An antibody Fv against a bacterial HPr family phosphocarrier protein

The binder covers a patch of strands and adjoining loops on the target, a bacterial HPr family phosphocarrier protein. There, an exposed tyrosine and a few aliphatic side chains lie among acidic and polar residues. All structures and changes in binding described here come from computation, and none has been measured in the laboratory.

Target sequence: MKTYMLDLNSIDRVKGFVSAIEKFDGYFDIATGRYVVDAKSIMGIFSMDLNRKIEFRILETNAQISEVEAAIAPYLA

Starting design: VH: QVQLQESGPGLVKPSETLSLTCAVSGYPVSYIKALGWIRQPPGKGLEWIGSIDYSGSTYYNPSLKSRVTISVDTSKNQFSLKLSSVTAADTAVYYCAGAFGKSSPPDNWGQGTLVTVSS VL: QSVLTQPPSVSAAPGQKVTISCSGSSSLMGKNKISWYQQLPGTAPKKLIYDDNKRPSGIPDRFSGSKSGTSATLGITGLQTGDEADYYCGTVDSSLNVVFGGGTKLEIK

A model of the two together, with the target as the first chain:
């Protein structure tokens, strides 16, 4: 499992992030503390306190990790 | 990492119902796009039994569908198989599996559990 | 009912290459993507190829996939004794049924 810190402090950043990750097959989530949502659920992400630490987690994927990393790079904290 | 693990009785009598549970760890079962059961009789090939997608829609192998029920228990993070009216032909290793998309063949598998149908 | 057909066995020597075929109807093969699975003795299947020709992260590039017309092919180069296994093609048809081929036993001599 690989974990990344995100900055999703605007509507445009949330939309951009979800769009970037939707093309990859895998199990991905977003966590803040104990609260976890599907990383591909824009409504789920908006239900979170986006002012807290936001973790993106790659649990399993068919994609090359470097391709996922490149896609999320604009949204890293 | 996401892990799937089958559990249930290894021996089932003819005419009874085979009942298996797949425990999912590391990811909410409700986020997995399709959940499936596959079996493999000893020395033979893989046979898909059925799947349930994240919307709750079920899809069953036509040769088995009258005997198959697949369900999800989100509170336990598990999903299950019931196969009714079993015979010796249902003796197999049973695998649970997850798929990254509802139209994707299995992406990750449990380790399998042998179920023997015998009196 | 959708069907995928594979040869029952293939064999080759260590260091050589082998191909394993998987065939189906034109509608099945033209509309749907093929995956390939390796099943080592006593273990669960492991995905080697998805979307006809893509390797999941961690799968060596000596494994390759292709699809043309009604046939898909798994290629394995640089054969090792640890490659001795059963290999299955699989897909999901337009009715969302999962379909596996009958499996091909690879023997390394």
């Amino acid at each position: 499992m690989k974990t990344y810190m995100l900055d999703l402090n605007s509507i445009d950043r949330v939309k951009g992030f979800v769009s970037a990750i939707e093309k990859f097959d895998g199990y991905f989530d977003i966590a803040t503390g104990r609260y976890v949502v599907d990383a591909k659920s824009i409504m789920g992400i908006f239900s979170m306190d986006l002012n807290r630490k936001i973790e993106f987690r790659i649990l399993e994927t068919n994609a090359q990790i470097s391709e996922v990393e490149a896609a999320i790079a604009p949204y890293l904290a | 990492q996401v892990q799937l693990q089958e559990s249930g009785p290894g021996l089932v009598k003819p005419s009874e119902t085979l009942s298996l549970t797949c425990a999912v760890s590391g990811y909410p079962v409700s986020y997995i796009k399709a959940l499936g059961w596959i079996r493999q009789p000893p020395g033979k090939g893989l046979e898909w039994i059925g799947s349930i997608d994240y919307s709750g829609s079920t899809y069953y192998n036509p040769s088995l569908k009258s005997r198959v029920t697949i369900s999800v228990d989100t509170s336990k993070n598990q999903f299950s198989l019931k196969l009714s009216s079993v015979t010796a032909a249902d003796t197999a290793v049973y695998y649970c599996a997850g798929a990254f998309g509802k139209s994707s063949p299995p992406d990750n598998w449990g380790q399998g559990t042998l179920v023997t149908v015998s009196s | 009912q959708s069907v995928l057909t594979q040869p029952p066995s293939v064999s080759a020597a260590p260091g050589q290459k082998v191909t394993i075929s998987c065939s189906g109807s034109s509608s099945l093969m033209g509309k749907n993507k093929i995956s390939w699975y390796q099943q080592l003795p006593g273990t669960a299947p492991k995905k080697l190829i998805y979307d006809d020709n893509k390797r999941p992260s961690g799968i060596p590039d000596r494994f390759s996939g292709s699809k043309s017309g009604t046939s898909a092919t798994l290629g394995i180069t640089g054969l090792q004794t640890g490659d001795e296994a059963d290999y299955y093609c699989g897909t999901v048809d337009s009715s969302l049924n999962v379909v596996f081929g009958g499996g091909t036993k690879l023997e390394i001599k």

Numbering is sequential along each chain and follows no antibody convention. Each design is made from, and compared with, the best design so far.

1. Heavy-chain F100H replaces a CDR-H3 phenylalanine that rests against target Asp25, Gly26, Tyr27, Glu60, Thr61 and Asn62. Predicted affinity decreases. The histidine hydrogen-bonds to Asp25 but no longer reaches Thr61 or Asn62, and CDR-H1 loses hydrogen bonds to the target backbone. A smaller, more polar ring probably fills this site less well.

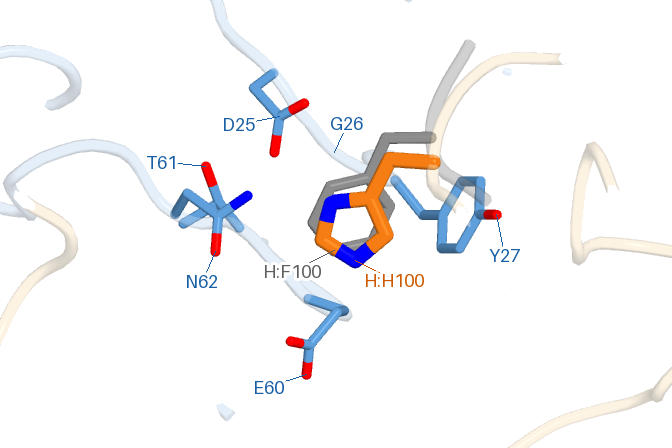
Heavy-chain F100H near target Asp25, Tyr27 and Glu60, with the old side chain gray, the new one orange and target residues blue. Each close-up shows one of several predicted models, with close polar atoms joined by dashes; some don't hold up in repeat predictions, and the text doesn't count them.

2. Light-chain Y50T shortens a framework residue lying against target Asn62. Predicted affinity stays about the same. Threonine still meets Asn62, although the backbone hydrogen bond from light-chain Ser57 to that residue disappears. The ring seems dispensable here.

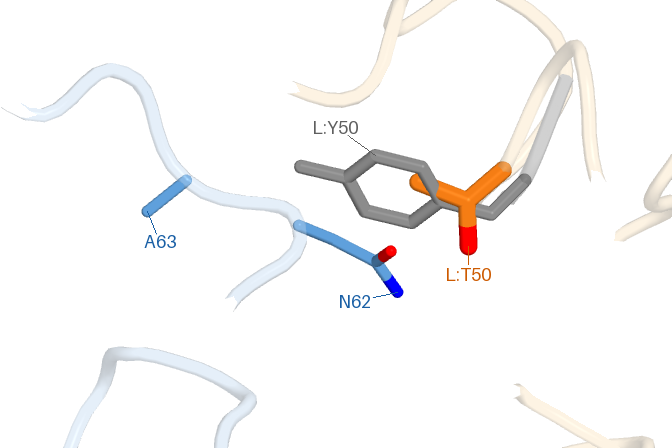
Light-chain Y50T beside target Asn62 and Ala63.

3. Light-chain L28I alters a CDR-L1 residue with no consistent target contact. The design is predicted to bind about as tightly as before. Isoleucine also stays clear of the target, which likely explains the indifference.

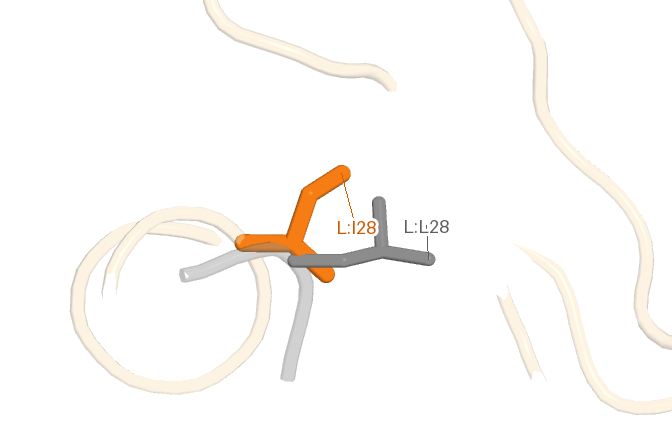
Light-chain L28I, with no target residue near enough to show.

4. Heavy-chain Y27F is combined with light-chain Y50Q, R55S and S57W. Heavy-chain Tyr27, in CDR-H1, lies against target Tyr27 and Leu59 and hydrogen-bonds to the Phe28 backbone. Light-chain Tyr50 touches target Asn62, while the backbones of Arg55 and Ser57 bond to target Gln64 and Asn62, respectively. Predicted affinity decreases sharply, and no reliable complex emerges. Losing the heavy-chain tyrosine's hydroxyl may contribute, but the substitutions cannot be separated.

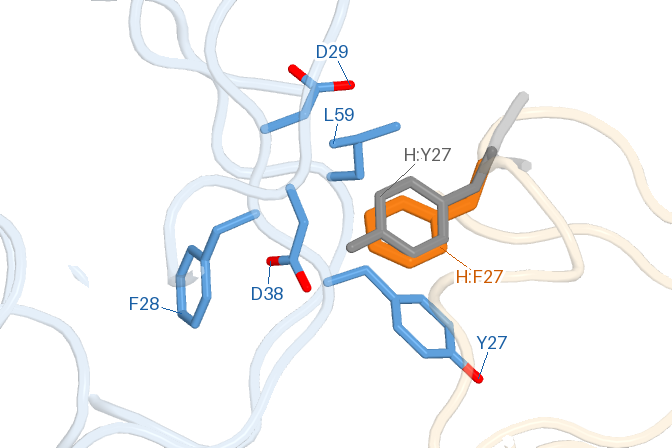
Heavy-chain Y27F overlaid on the earlier pose, near target Tyr27, Phe28 and Leu59.

5. Heavy-chain Y27D changes that same tyrosine alone, at its site among target Tyr27, Phe28 and Leu59. The design is predicted to bind far more weakly, and its placement is uncertain. Aspartate removes the ring and brings negative charge near target Asp29 and Asp38, and either effect could be costly.

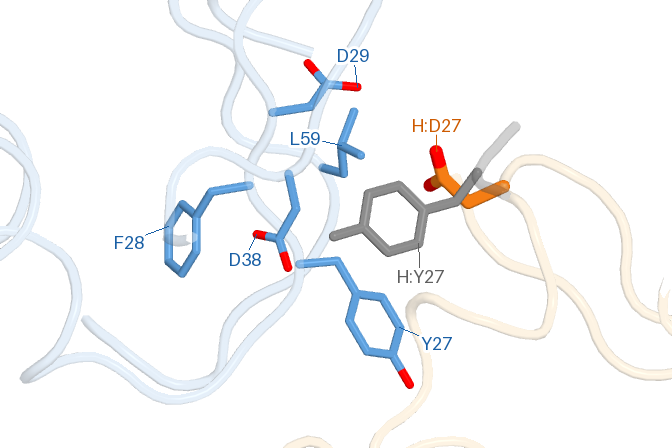
Heavy-chain Y27D near target Tyr27, Asp29, Asp38 and Leu59.

6. Light-chain P56L replaces a CDR-L2 proline that only grazes target Asn62 and Gln64. A large decrease in predicted affinity follows, with no dependable binding geometry. Such light contacts do not explain the loss, though leucine may be too bulky for this polar edge.

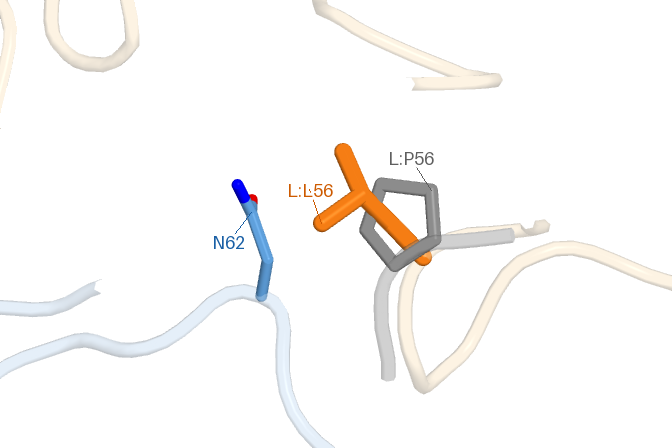
Light-chain P56L overlaid on the earlier pose, beside target Asn62.

7. Heavy-chain F100V substitutes the ring that spans target Asp25 to Tyr27 and Glu60 to Asn62. Predicted affinity decreases greatly, and the Fv cannot be placed with confidence. Valine is hydrophobic but short, so together with the histidine result this suggests that the site needs a broad nonpolar ring.

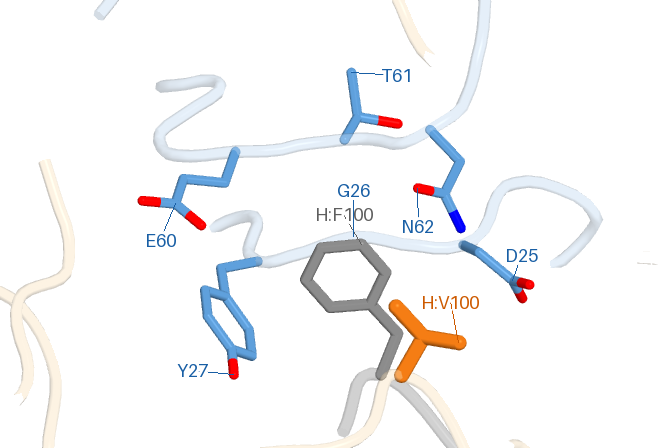
Heavy-chain F100V overlaid on the earlier pose, near target Gly26, Tyr27 and Asn62.

8. Heavy-chain G98L adds a side chain at the base of CDR-H3, where glycine just brushes target Tyr27. The design is predicted to bind much more weakly and has no well-defined pose. Leucine plausibly crowds the target's tyrosine or distorts the loop.

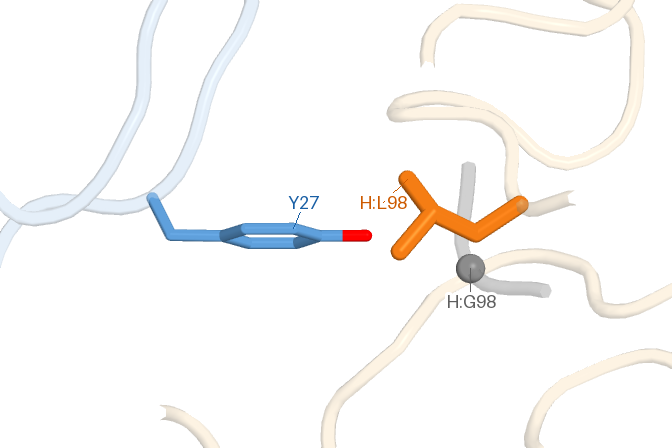
Heavy-chain G98L beside target Tyr27.

9. Light-chain P56T returns to the proline at the fringe of target Asn62 and Gln64. Predicted affinity increases, and this becomes the best design so far. Threonine settles against Asn62. Being compact and polar, it may suit a neighboring amide in a way that the larger leucine does not.

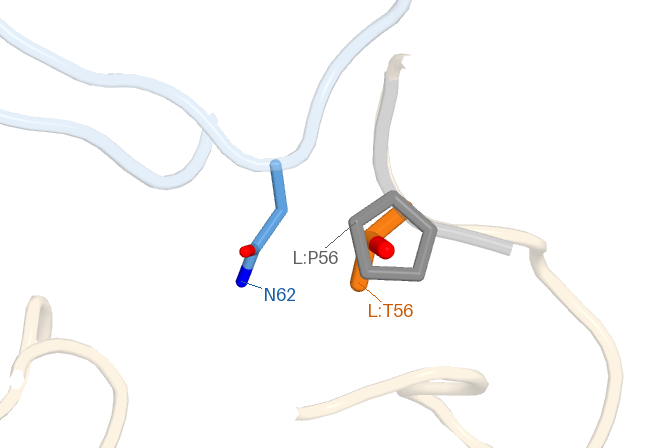
Light-chain P56T beside target Asn62.

10. Heavy-chain N108L replaces a CDR-H3 asparagine that touches target Tyr27 and hydrogen-bonds to Glu60. The design is predicted to bind more weakly. Leucine touches both residues, but its side chain cannot donate a hydrogen bond, and CDR-H1 loses its bonds to the backbones of target Phe28 and Val36. The acidic Glu60 probably prefers a polar partner.

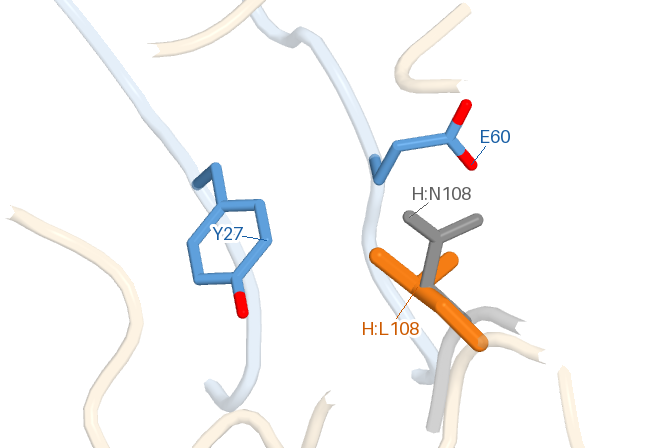
Heavy-chain N108L beside target Tyr27 and Glu60.

11. Heavy-chain Y31F removes the hydroxyl from a CDR-H1 tyrosine that hydrogen-bonds to the backbone of target Val36 and lies on Val37 and Asp38. This design is predicted to bind more tightly, and the substitution is kept. Phenylalanine gives up the bond and packs against Val36 as well as Val37 and Asp38. Nonpolar contact with the valines appears to be worth more.

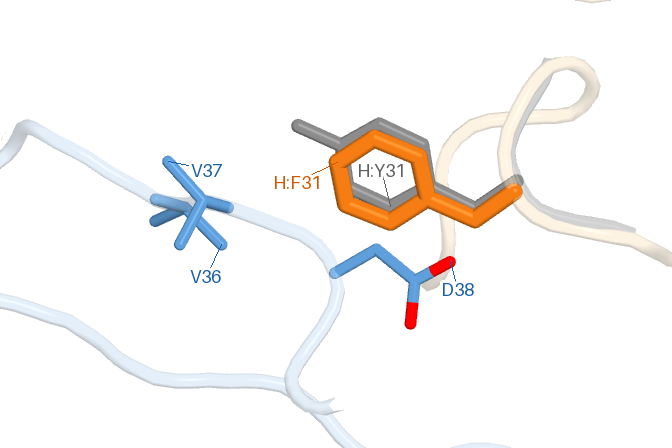
Heavy-chain Y31F against target Val36, Val37 and Asp38.

12. Heavy-chain A99Y enlarges a CDR-H3 alanine that has only marginal contact with target Tyr27. Predicted affinity decreases steeply, leaving no trustworthy arrangement of the complex. As at the preceding glycine, bulk may disturb the loop that presents heavy-chain Phe100.

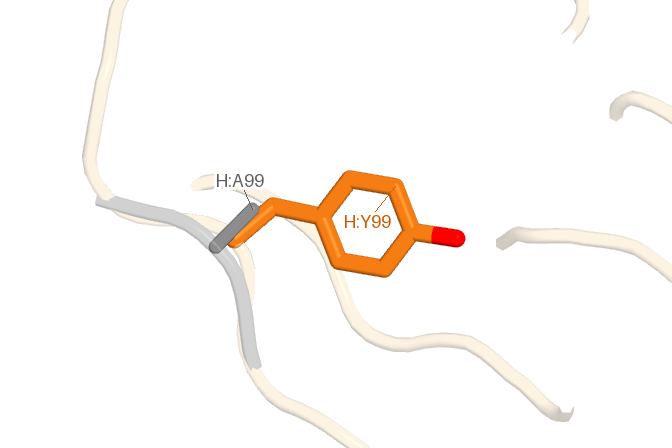
Heavy-chain A99Y overlaid on the earlier pose, with no target residue near enough to show.

13. Heavy-chain S30R, K102E and D107S accompany light-chain T56L. Heavy-chain Ser30 and Lys102 make no lasting target contact, whereas Asp107 hydrogen-bonds to target Asn62 and light-chain Thr56 rests on it. The design is predicted to bind far more weakly and adopts a different pose. Heavy-chain Arg30 bonds to the backbone of target Arg34, bringing like charges together, while heavy-chain Ser107 and light-chain Leu56 now meet Glu60. Leucine was already unfavorable at that position, but the others may share responsibility.

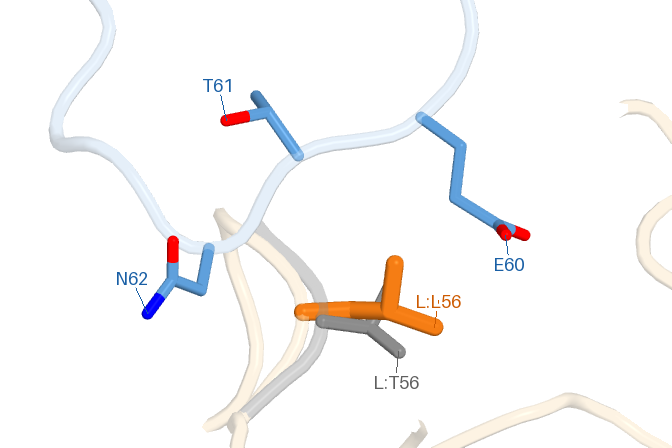
Light-chain T56L near target Glu60, Thr61 and Asn62, with the old binder overlaid on the new pose.

14. Heavy-chain G26Y places a ring in CDR-H1 where glycine scarcely reaches target Leu59. Predicted affinity is essentially unchanged, and the substitution is not retained. Tyrosine makes equally little contact, so its bulk probably lies outside the interface.

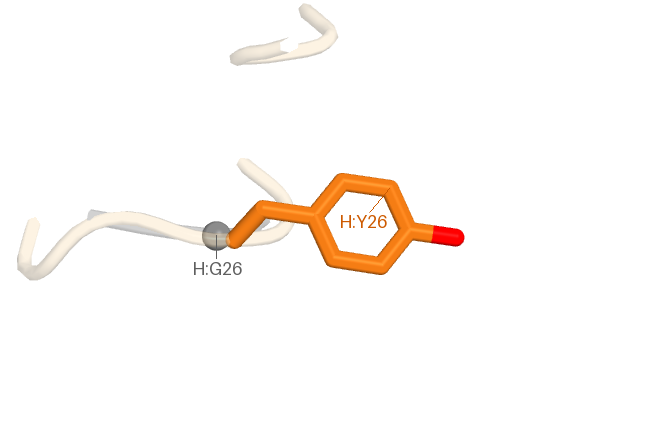
Heavy-chain G26Y, with no target residue near enough to show.

15. Heavy-chain F31R, Y54D and F100Y are made with light-chain T56P. Heavy-chain Phe31 covers target Val36 to Asp38, Phe100 sits between the Asp25 and Asn62 loops, and Tyr54 has no regular contact; light-chain Thr56 touches Asn62. Predicted affinity decreases. Heavy-chain Arg31 forms a salt bridge with target Asp29 and Tyr100 adds a hydrogen bond to Glu60, but heavy-chain Tyr27 trades its bond to target Phe28 for one to Asp29. The new polar contacts may not repay the undoing of earlier gains at heavy-chain 31 and light-chain 56.

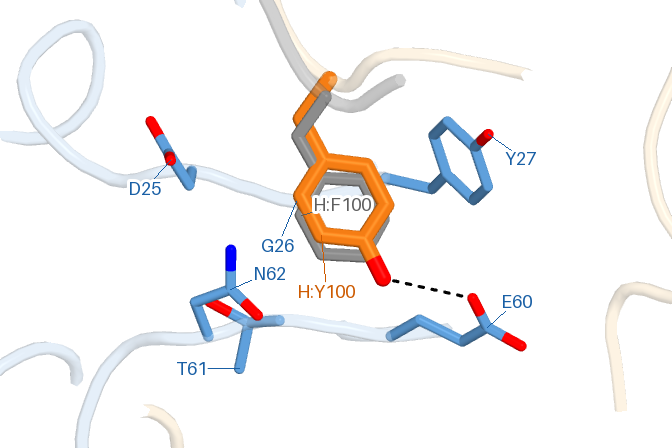
Heavy-chain F100Y near target Asp25, Tyr27, Glu60 and Asn62.

16. Heavy-chain Y27H and F31L join light-chain Y50F and R55S. The heavy-chain rings lie on target Tyr27, Phe28 and Leu59 and on Val36 to Asp38, respectively; light-chain Tyr50 touches Asn62, and the Arg55 backbone bonds to Gln64. Weaker binding is predicted. Heavy-chain His27 bonds to target Asp29 instead of Phe28, Leu31 no longer reaches Asp38, and light-chain Ser55 loses the Gln64 bond. Reduced coverage by CDR-H1 is a possible cause, though no substitution is isolated.

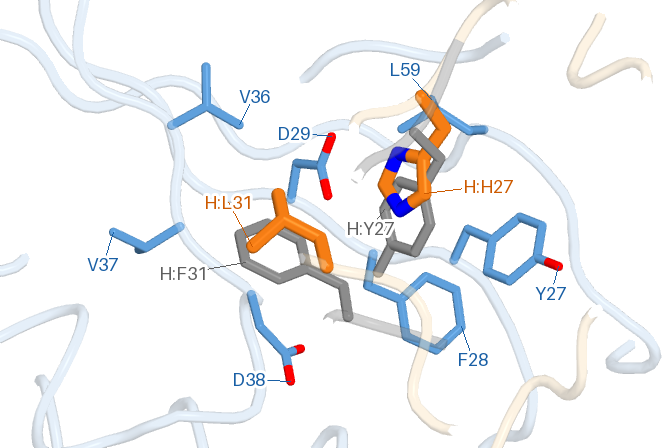
Heavy-chain Y27H and F31L near target Tyr27, Asp29, Val36 and Val37.

17. Heavy-chain S103T and N108K are paired with light-chain Y50T and T56P. Heavy-chain Ser103 has no stable target contact, Asn108 at this stage touches and hydrogen-bonds to target Tyr27, and both light-chain residues meet Asn62. Predicted affinity increases greatly, and all of these substitutions are carried forward. Heavy-chain Lys108 lies along target Tyr27 and forms a salt bridge with Glu60, while Phe100 gains a backbone hydrogen bond with target Gly26. Heavy-chain Thr103 stays off the target, and both light-chain replacements still touch Asn62. The lysine is the likeliest contributor, since Y50T alone was neutral and proline previously trailed threonine, but it is never tested alone.

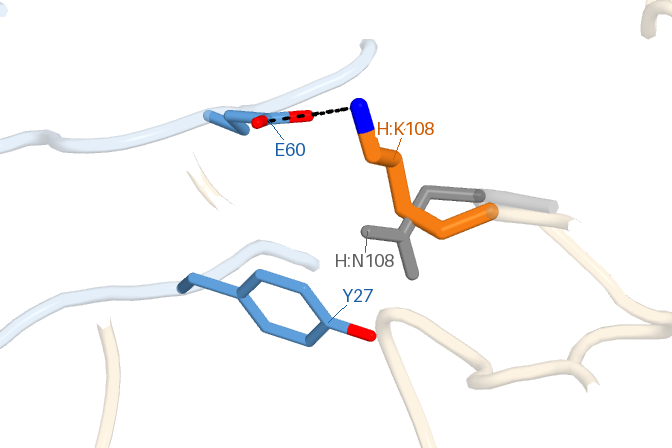
Heavy-chain N108K beside target Tyr27 and Glu60.

18. Heavy-chain F31N, K33R, F100H and K108V are introduced together. They replace the ring on the target's valines, the ring between its loops, and the lysines paired with target Asp38 and Glu60. The design is predicted to bind far more weakly, and no credible pose is found. F100H was harmful alone, and losing the other ring and the charge beside Glu60 probably compounds it.

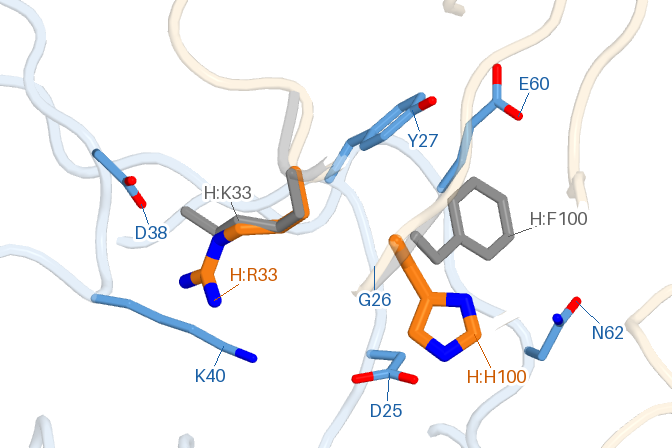
Heavy-chain F100H and K33R overlaid on the earlier pose, near target Asp25, Tyr27, Asp38 and Glu60.

Design 17 is the best overall. It differs from the start by heavy-chain Y31F, S103T and N108K and light-chain Y50T, and is predicted to bind far more tightly, with a confidently modelled interface.

Final design: VH: QVQLQESGPGLVKPSETLSLTCAVSGYPVSFIKALGWIRQPPGKGLEWIGSIDYSGSTYYNPSLKSRVTISVDTSKNQFSLKLSSVTAADTAVYYCAGAFGKTSPPDKWGQGTLVTVSS VL: QSVLTQPPSVSAAPGQKVTISCSGSSSLMGKNKISWYQQLPGTAPKKLITDDNKRPSGIPDRFSGSKSGTSATLGITGLQTGDEADYYCGTVDSSLNVVFGGGTKLEIK

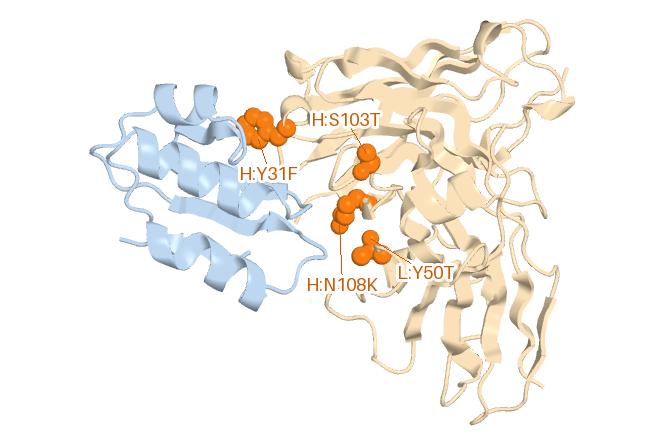
The final complex, with the target pale blue, the binder pale orange and side chains that differ from the start as orange spheres.

The predictions favor a binder that surrounds target Tyr27 and meets the nearby acids with positive charge. The heavy chain carries most of the interface: tyrosine at 27 against target Tyr27, Phe28 and Leu59, phenylalanine at 31 over Val36 and Val37, and phenylalanine at 100 between the Asp25 and Asn62 loops. Heavy-chain lysines at 33 and 108 pair with target Asp38 and Glu60, although neither is assessed in isolation. Around target Asn62, heavy-chain Asp107 supplies a hydrogen bond, light-chain 50 accepts threonine or tyrosine, and light-chain 56 suits a compact threonine or proline. The predictions disfavor bulk at heavy-chain 98 and 99, smaller side chains at 100, aspartate at 27, and leucine at heavy-chain 108 or light-chain 56.